The target was the human protein Hikeshi (HIKESHI).

Target sequence: MFGCLVAGRLVQTAAQQVAEDKFVFDLPDYESINHVVVFMLGTIPFPEGMGGSVYFSYPDSNGMPVWQLLGFVTNGKPSAIFKISGLKSGEGSQHPFGAMNIVRTPSVAQIGISVELLDSMAQQTPVGNAAVSSVDSFTQFTQKMLDNFYNFASSFAVSQAQMTPSPSEMFIPANVVLKWYENFQRRLAQNPLFW

Starting binder sequence: TPYAKAMLYRWKAILYRKQGDLEKAIEKFEEALRLDPSNWYAYLSLGKIYKRKGELEKAKEAFEKAIELNPDSPLAWYRLARLYEEEGDTEEALKALKEAYELAPENEEIKKELERLEK

Folding the sequences together gives this model.
Amino acid sequence: MFGCLVAGRLVQTAAQQVAEDKFVFDLPDYESINHVVVFMLGTIPFPEGMGGSVYFSYPDSNGMPVWQLLGFVTNGKPSAIFKISGLKSGEGSQHPFGAMNIVRTPSVAQIGISVELLDSMAQQTPVGNAAVSSVDSFTQFTQKMLDNFYNFASSFAVSQAQMTPSPSEMFIPANVVLKWYENFQRRLAQNPLFW
Amino acid sequence: TPYAKAMLYRWKAILYRKQGDLEKAIEKFEEALRLDPSNWYAYLSLGKIYKRKGELEKAKEAFEKAIELNPDSPLAWYRLARLYEEEGDTEEALKALKEAYELAPENEEIKKELERLEK
């Protein structure tokens, strides 16, 4: 039902279900994570009148979980980007995960998704600096990715006038896409925010 | 797919339960279980609904089925322990609560209830 993406990591699509209406993703090495994307896989929408409250949990100095409300996903807004780099020392939010089994998880944070009535979600207030406009941030990432791809691929282009009778066409060697993909992945692994 | 339909019925059941329509919630959980009989969360949810309705034998059967399908769930054991306690069966409540504690020794709620019952 849900996916969780961190730049430079494999997407997670198999959330751990911890209650009838609650799901968790583990985030190992959370101190290196600046942003998290939470999204619906699109196979099953929320029932009408329901949505998902998205929480971030990190262990405090005593190893006890501190939960913070990041924001929401709904059928009308099925994906969101959350900034978590500034949340690792804040006060906790009220949260619905208190009755669940919370196992000691040293150096592992969690993303929690609680499926709730939209009317209940409207009364909740996310922590201040967590929300990132998914349109603006996604648009910026997409533009930088497209610019990076275009600049890389263009450096290998050959003139159509040299290759064919139709000089208005341009060609790209077949391996350029693979080279771009490998380079882009390497840069993300070194600096997830290079974009 | 049958799995996707089972998930939809479970979500409809959760919606009805949150709206207080326990009868429609039961109907939808049972429809979900016909499509996916191995879903231990659906049995756990049915057990909670039956307990709210005062149908304690049905609640017990549902919690026991949830444990049968996933014996490593501290939540299922905890729910069964609370049901035994409500029935005044302190010995069985303690046994079930110890199972929950062994599975989740860091859970403060389980730990507190275990200490209370042993006194």

All structures and outcomes were computed, not measured: each effect on binding was inferred by scoring the interface of a predicted complex.

The first variant combined Ala4Val and Gln19Arg in binder helix 1 with Glu108Trp in helix 7. The original residues had no assignable contacts, because the starting binder could not be placed reliably. The variant was predicted to bind better and became the working design. Trp108 lay against target Met64 and Pro65, Arg19 rested on target Leu117, and Val4 grazed target Ile44. Added nonpolar contact may have settled the pose, although no substitution could be credited individually.

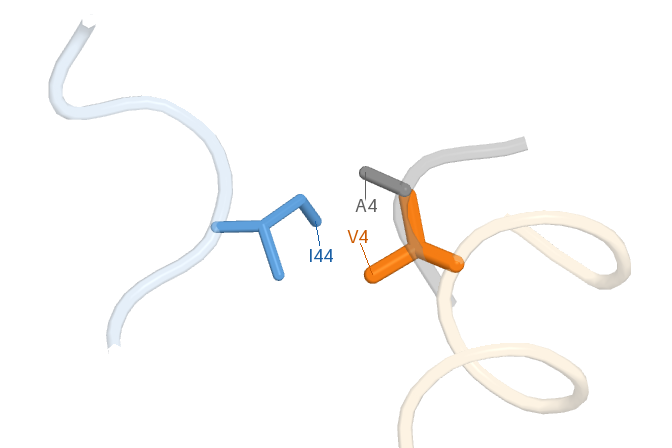
Ala4Val beside target Ile44, with the old side chain in gray, the new one in orange and the target in blue. These views use one predicted model apiece and draw its polar contacts as dashes; the text follows the consensus of the predictions, so the two can differ.

Ser38Lys changed a binder loop residue that had no consistent contact with the target. Predicted affinity was essentially unchanged, and the substitution was not kept. Lys38 found no partner either, which probably explained the result, despite new contacts from binder Glu106 and Glu109 to target Arg104 and Gly98, respectively.

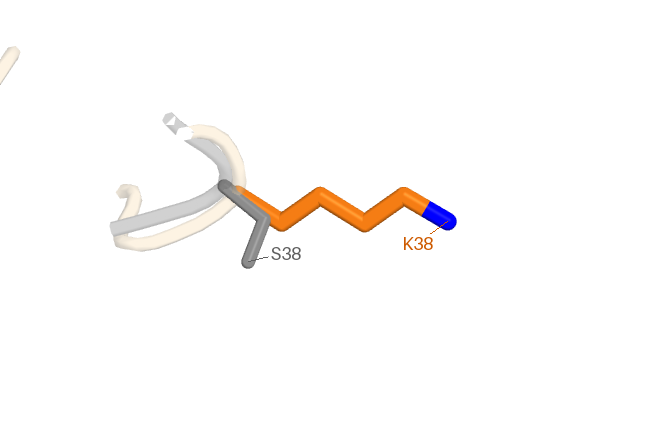
Ser38Lys, with no target residue near enough to be shown.

Ile14His and Asn107Leu were tested together. Ile14, in helix 1, had rested against target Glu20 and Asp21, while loop residue Asn107 had touched target Ala99 and hydrogen-bonded to the backbone of target Asn101. This variant scored far below the working design and was discarded. The binder no longer had a reliable placement. Leucine cannot form a side-chain hydrogen bond, and histidine may have fitted poorly in place of isoleucine, but either substitution could have been responsible.

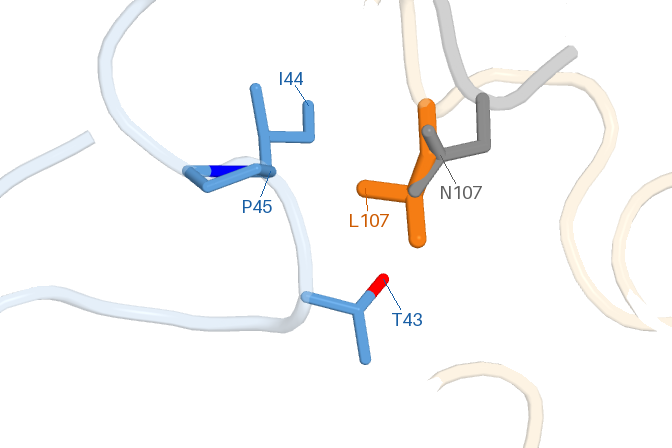
Asn107Leu, with the old binder superimposed on the new pose, near target Thr43, Ile44 and Pro45.

The next variant paired two loop substitutions, Asp36Asn and Asn39Asp. Asp36 had lacked a stable partner, and Asn39 had only brushed target Glu20. The pair scored about level with the working design and was set aside. Asp39 made no lasting contact, Asn36 grazed target Ser168, and binder Tyr3 hydrogen-bonded to the backbone of target Ser168 and Glu169. Loss of the contact between binder Tyr41 and target Val18 may have offset these gains.

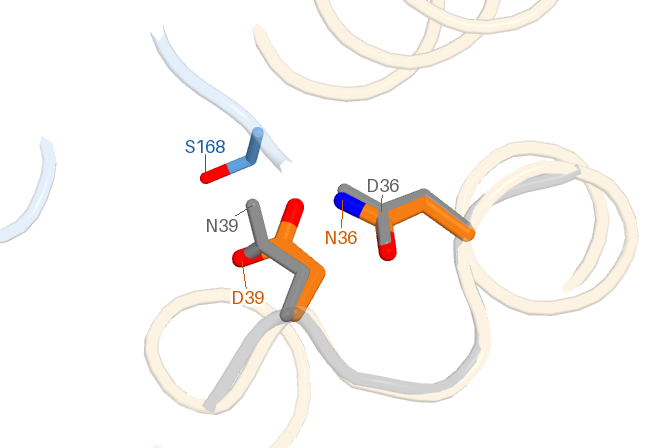
Asp36Asn and Asn39Asp, with the old binder overlaid on the new pose and target Ser168 shown.

Lys98Glu reversed a charge in helix 6, at a position that had not engaged the target. It had no clear effect on predicted binding and was not adopted. Glu98 also stayed out of the interface, where its charge presumably mattered little.

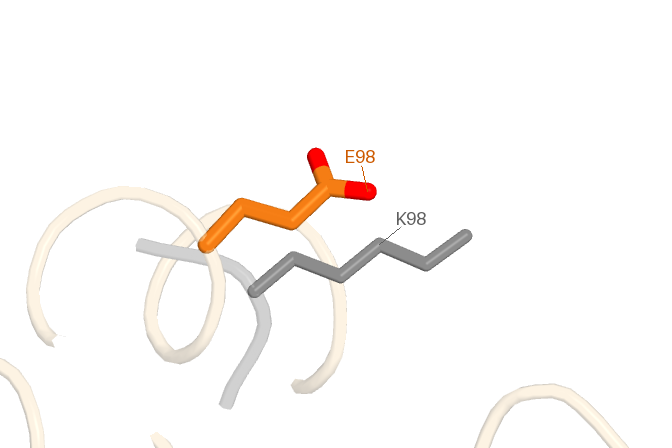
Lys98Glu, with no target residue within drawing range.

Arg10Met in helix 1 was combined with Lys48Arg in helix 3. Arg10 had formed a salt bridge with target Glu20, whereas Lys48 had had no regular partner. Predicted affinity increased, and both substitutions entered the working design. Arg48 took over the salt bridge, Met10 made no persistent contact, and binder Leu75 reached target Ala19. Glu20 may have been better served by an arginine approaching from helix 3, but the two substitutions were not separated.

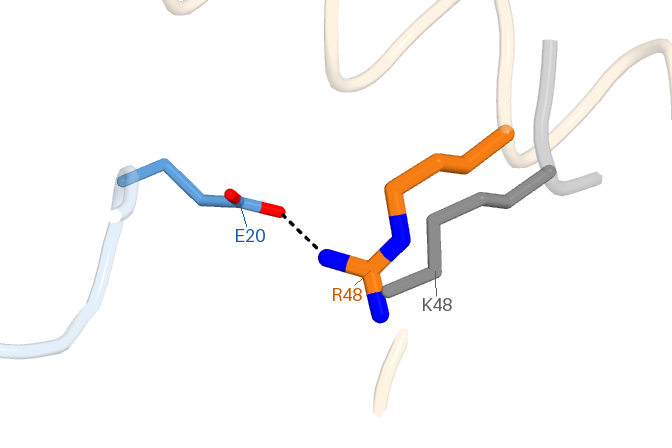
Lys48Arg next to target Glu20.

Lys98Glu was then applied to the updated working design, in which Lys98 still lay outside the interface. The score barely moved, and lysine was retained. Glu98 again had no partner, and contact shifts elsewhere, around target Asp21 and the target loop from Ala99 to Val103, apparently had little net effect.

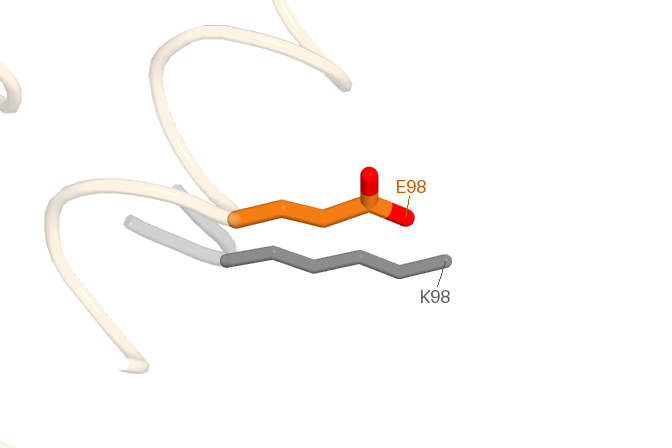
Lys98Glu in the updated binder, with no target residue close enough to appear.

Leu15Met in helix 1 was paired with Trp108Glu. Leu15 had contacted target Met50, and Trp108 had covered target Met64 and Pro65. The variant was predicted to bind about as well as the working design, which was left unchanged. Met15 touched target Pro47 as well as Met50, Glu108 disengaged, and binder Trp11 exchanged some of its partners. Either gains along helix 1 balanced the loss of Trp108, or that tryptophan contributed little.

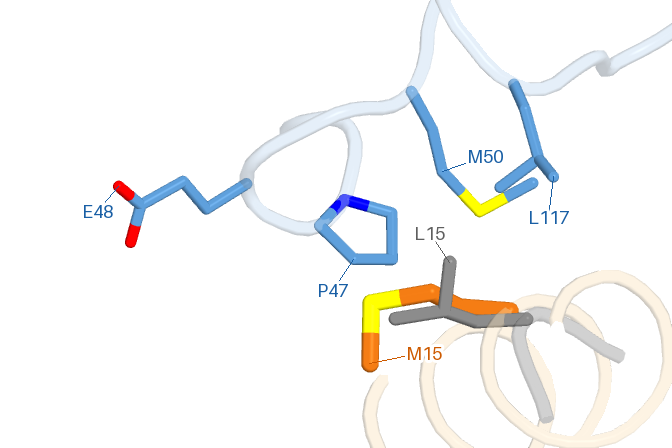
Leu15Met among target Pro47, Glu48, Met50 and Leu117.

Another variant joined Trp108Glu, at the same contact with target Met64 and Pro65, to Lys24Glu, at a noncontacting position in helix 2. It was neither superior nor inferior by the score and was not carried forward. Glu24 remained unengaged, Glu108 touched only Met64, and binder Pro74 and Ala104 met target Ile102, while hydrogen bonds to the backbone of target Ala99 were lost. This suggested that Trp108 was not essential in this background.

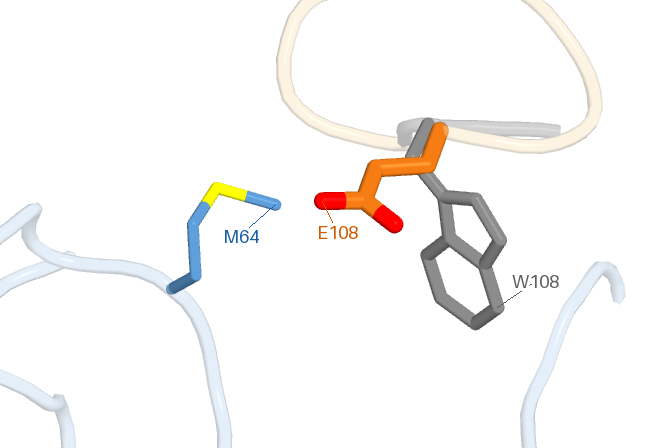
Trp108Glu near target Met64, with the old binder superimposed on the new pose.

Tyr3Arg, Ser45Asn and Lys65Arg altered helices 1, 3 and 4. Of the original residues, only Ser45 had consistently engaged the target, through a hydrogen bond to Glu20. The combination was predicted to impair binding and was rejected. Asn45 touched target Glu20 without that bond, and neither arginine found a partner. Binder Ile14, Leu75 and Trp108 lost contact with target Asp21, Ala19 and Met64, respectively, although Trp108 gained target Ala99. These losses may together have accounted for the decline.

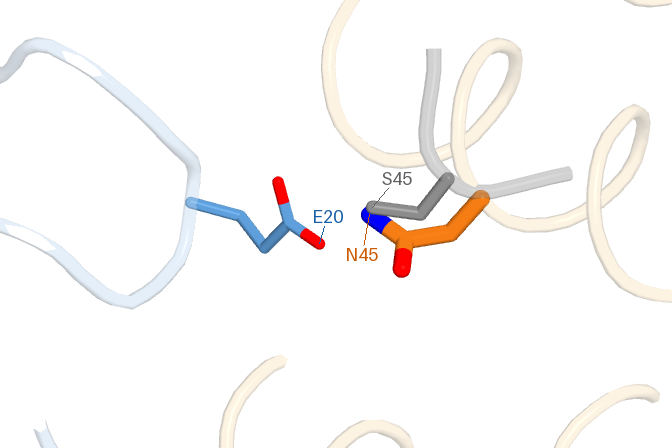
Ser45Asn beside target Glu20.

Tyr3Arg, Leu8Met and Leu15Phe were introduced together in helix 1. Tyr3 had made no stable contact, Leu8 had skimmed target Ile44, and Leu15 had rested on target Met50. The variant scored above the working design and replaced it. Arg3 and Met8 did not engage the target, whereas Phe15 spanned target Gly49, Met50 and Leu117. Fuller coverage of this nonpolar patch by the aromatic ring was the likeliest explanation, though Leu15Phe was never tested alone.

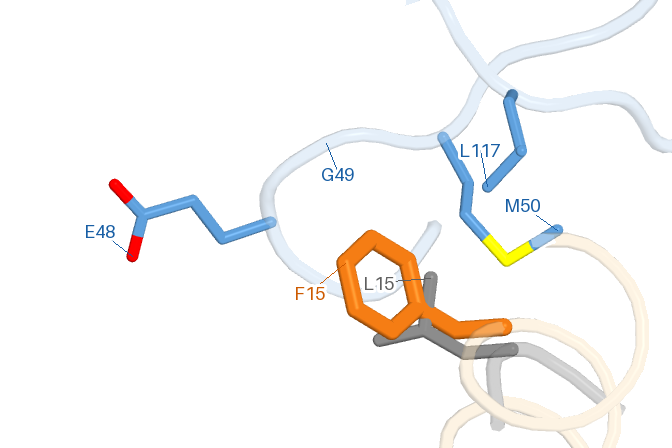
Leu15Phe with target Glu48, Gly49, Met50 and Leu117.

The following variant carried Asp36Asn, Arg48Lys and Trp108Glu. Asp36 had been unengaged, Arg48 had paired with target Glu20, and Trp108 had lain on target Met64 and Pro65. Predicted affinity decreased, so the working design stood. Asn36 had no partner, Lys48 kept the salt bridge, Glu108 retained only Met64, and binder Arg79 met target Met100. Asp36Asn and Trp108Glu had each been tolerated in earlier combinations, so lysine may have been a poorer partner for Glu20 than arginine, with its broader hydrogen-bonding group. The contacts did not establish this.

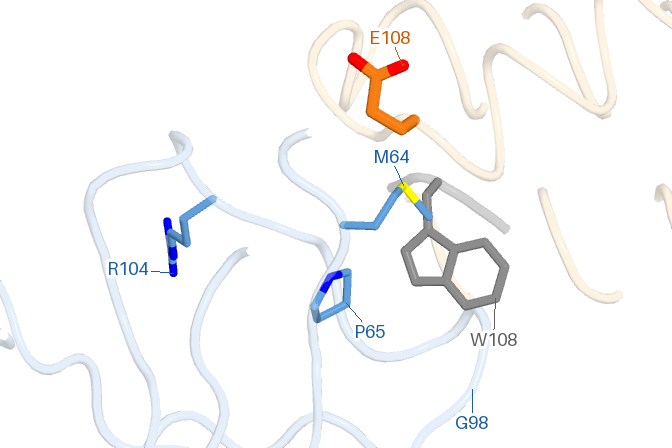
Trp108Glu with target Met64, Pro65, Gly98 and Arg104.

Ser45Asn was next made alone, replacing the serine that hydrogen-bonded to target Glu20. Predicted binding remained much the same, and serine was kept. Asn45 again touched Glu20 without the bond, while binder helix 5 gained contacts with target Ile102 and Val103. Loss of this hydrogen bond therefore seemed insufficient to explain the earlier decline with Tyr3Arg and Lys65Arg.

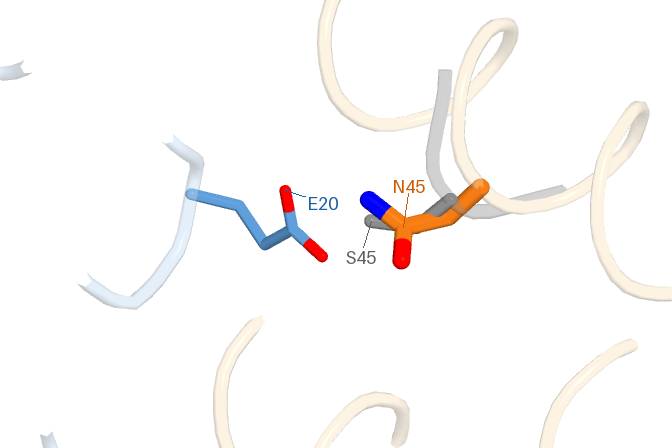
The single substitution Ser45Asn near target Glu20.

Glu109Asp shortened a helix 7 residue that had lain against target Ala99 and hydrogen-bonded to its backbone. The variant scored on a par with the working design and was not retained. Asp109 preserved both interactions, suggesting that either side-chain length sufficed.

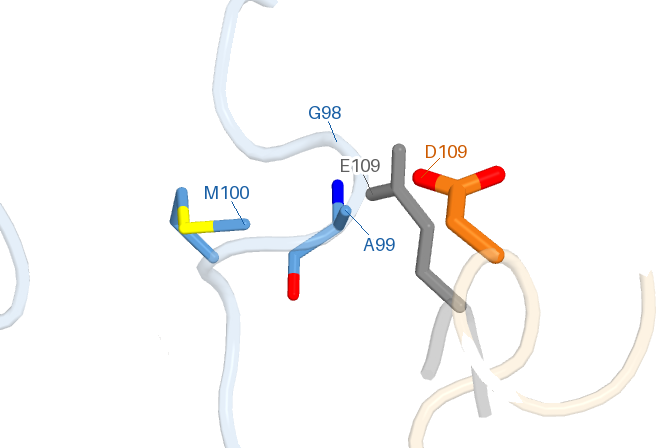
Glu109Asp alongside target Gly98, Ala99 and Met100.

The best design overall carried Tyr3Arg, Ala4Val, Leu8Met, Arg10Met, Leu15Phe, Gln19Arg, Lys48Arg and Glu108Trp. It was predicted to bind far better than the starting binder, although its modelled interface remained weak.

Final binder sequence: TPRVKAMMYMWKAIFYRKRGDLEKAIEKFEEALRLDPSNWYAYLSLGRIYKRKGELEKAKEAFEKAIELNPDSPLAWYRLARLYEEEGDTEEALKALKEAYELAPENWEIKKELERLEK

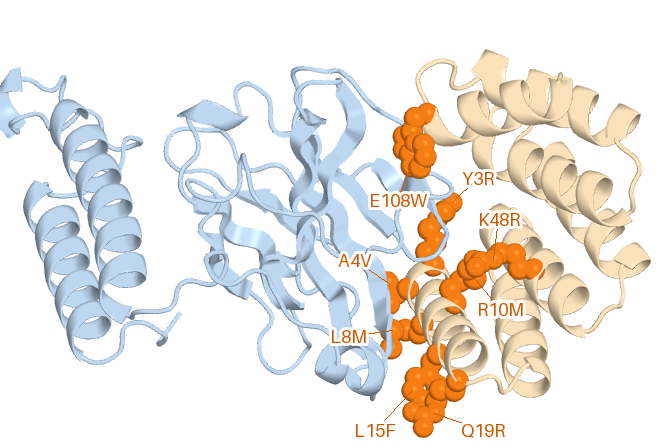
The final complex, with the target in pale blue, the binder in pale orange and side chains that differ from the start as orange spheres.

Taken together, the predictions favored large nonpolar side chains on binder helix 1: Trp11 against target Met1, Phe23, Pro47 and Val115, and Phe15 against target Met50 and Leu117. They also favored basic residues facing the target's acidic ones, with binder Arg17 pairing with Glu20 and Asp21, binder Lys18 with Asp21 and Glu116, and binder Arg48 with Glu20. Binder Tyr41 and Leu75 covered target Ala19, while binder Pro74, Asn107 and an acidic residue at 109 held the target loop from Ala99 to Asn101. Tryptophan at binder position 108 added packing but appeared replaceable, and charge changes at noncontacting positions 38 and 98 offered no predicted benefit. The changes to avoid were combinations that disturbed both the partners of target Glu20 and a second contact site, above all the joint replacement of binder Ile14 by histidine and Asn107 by leucine.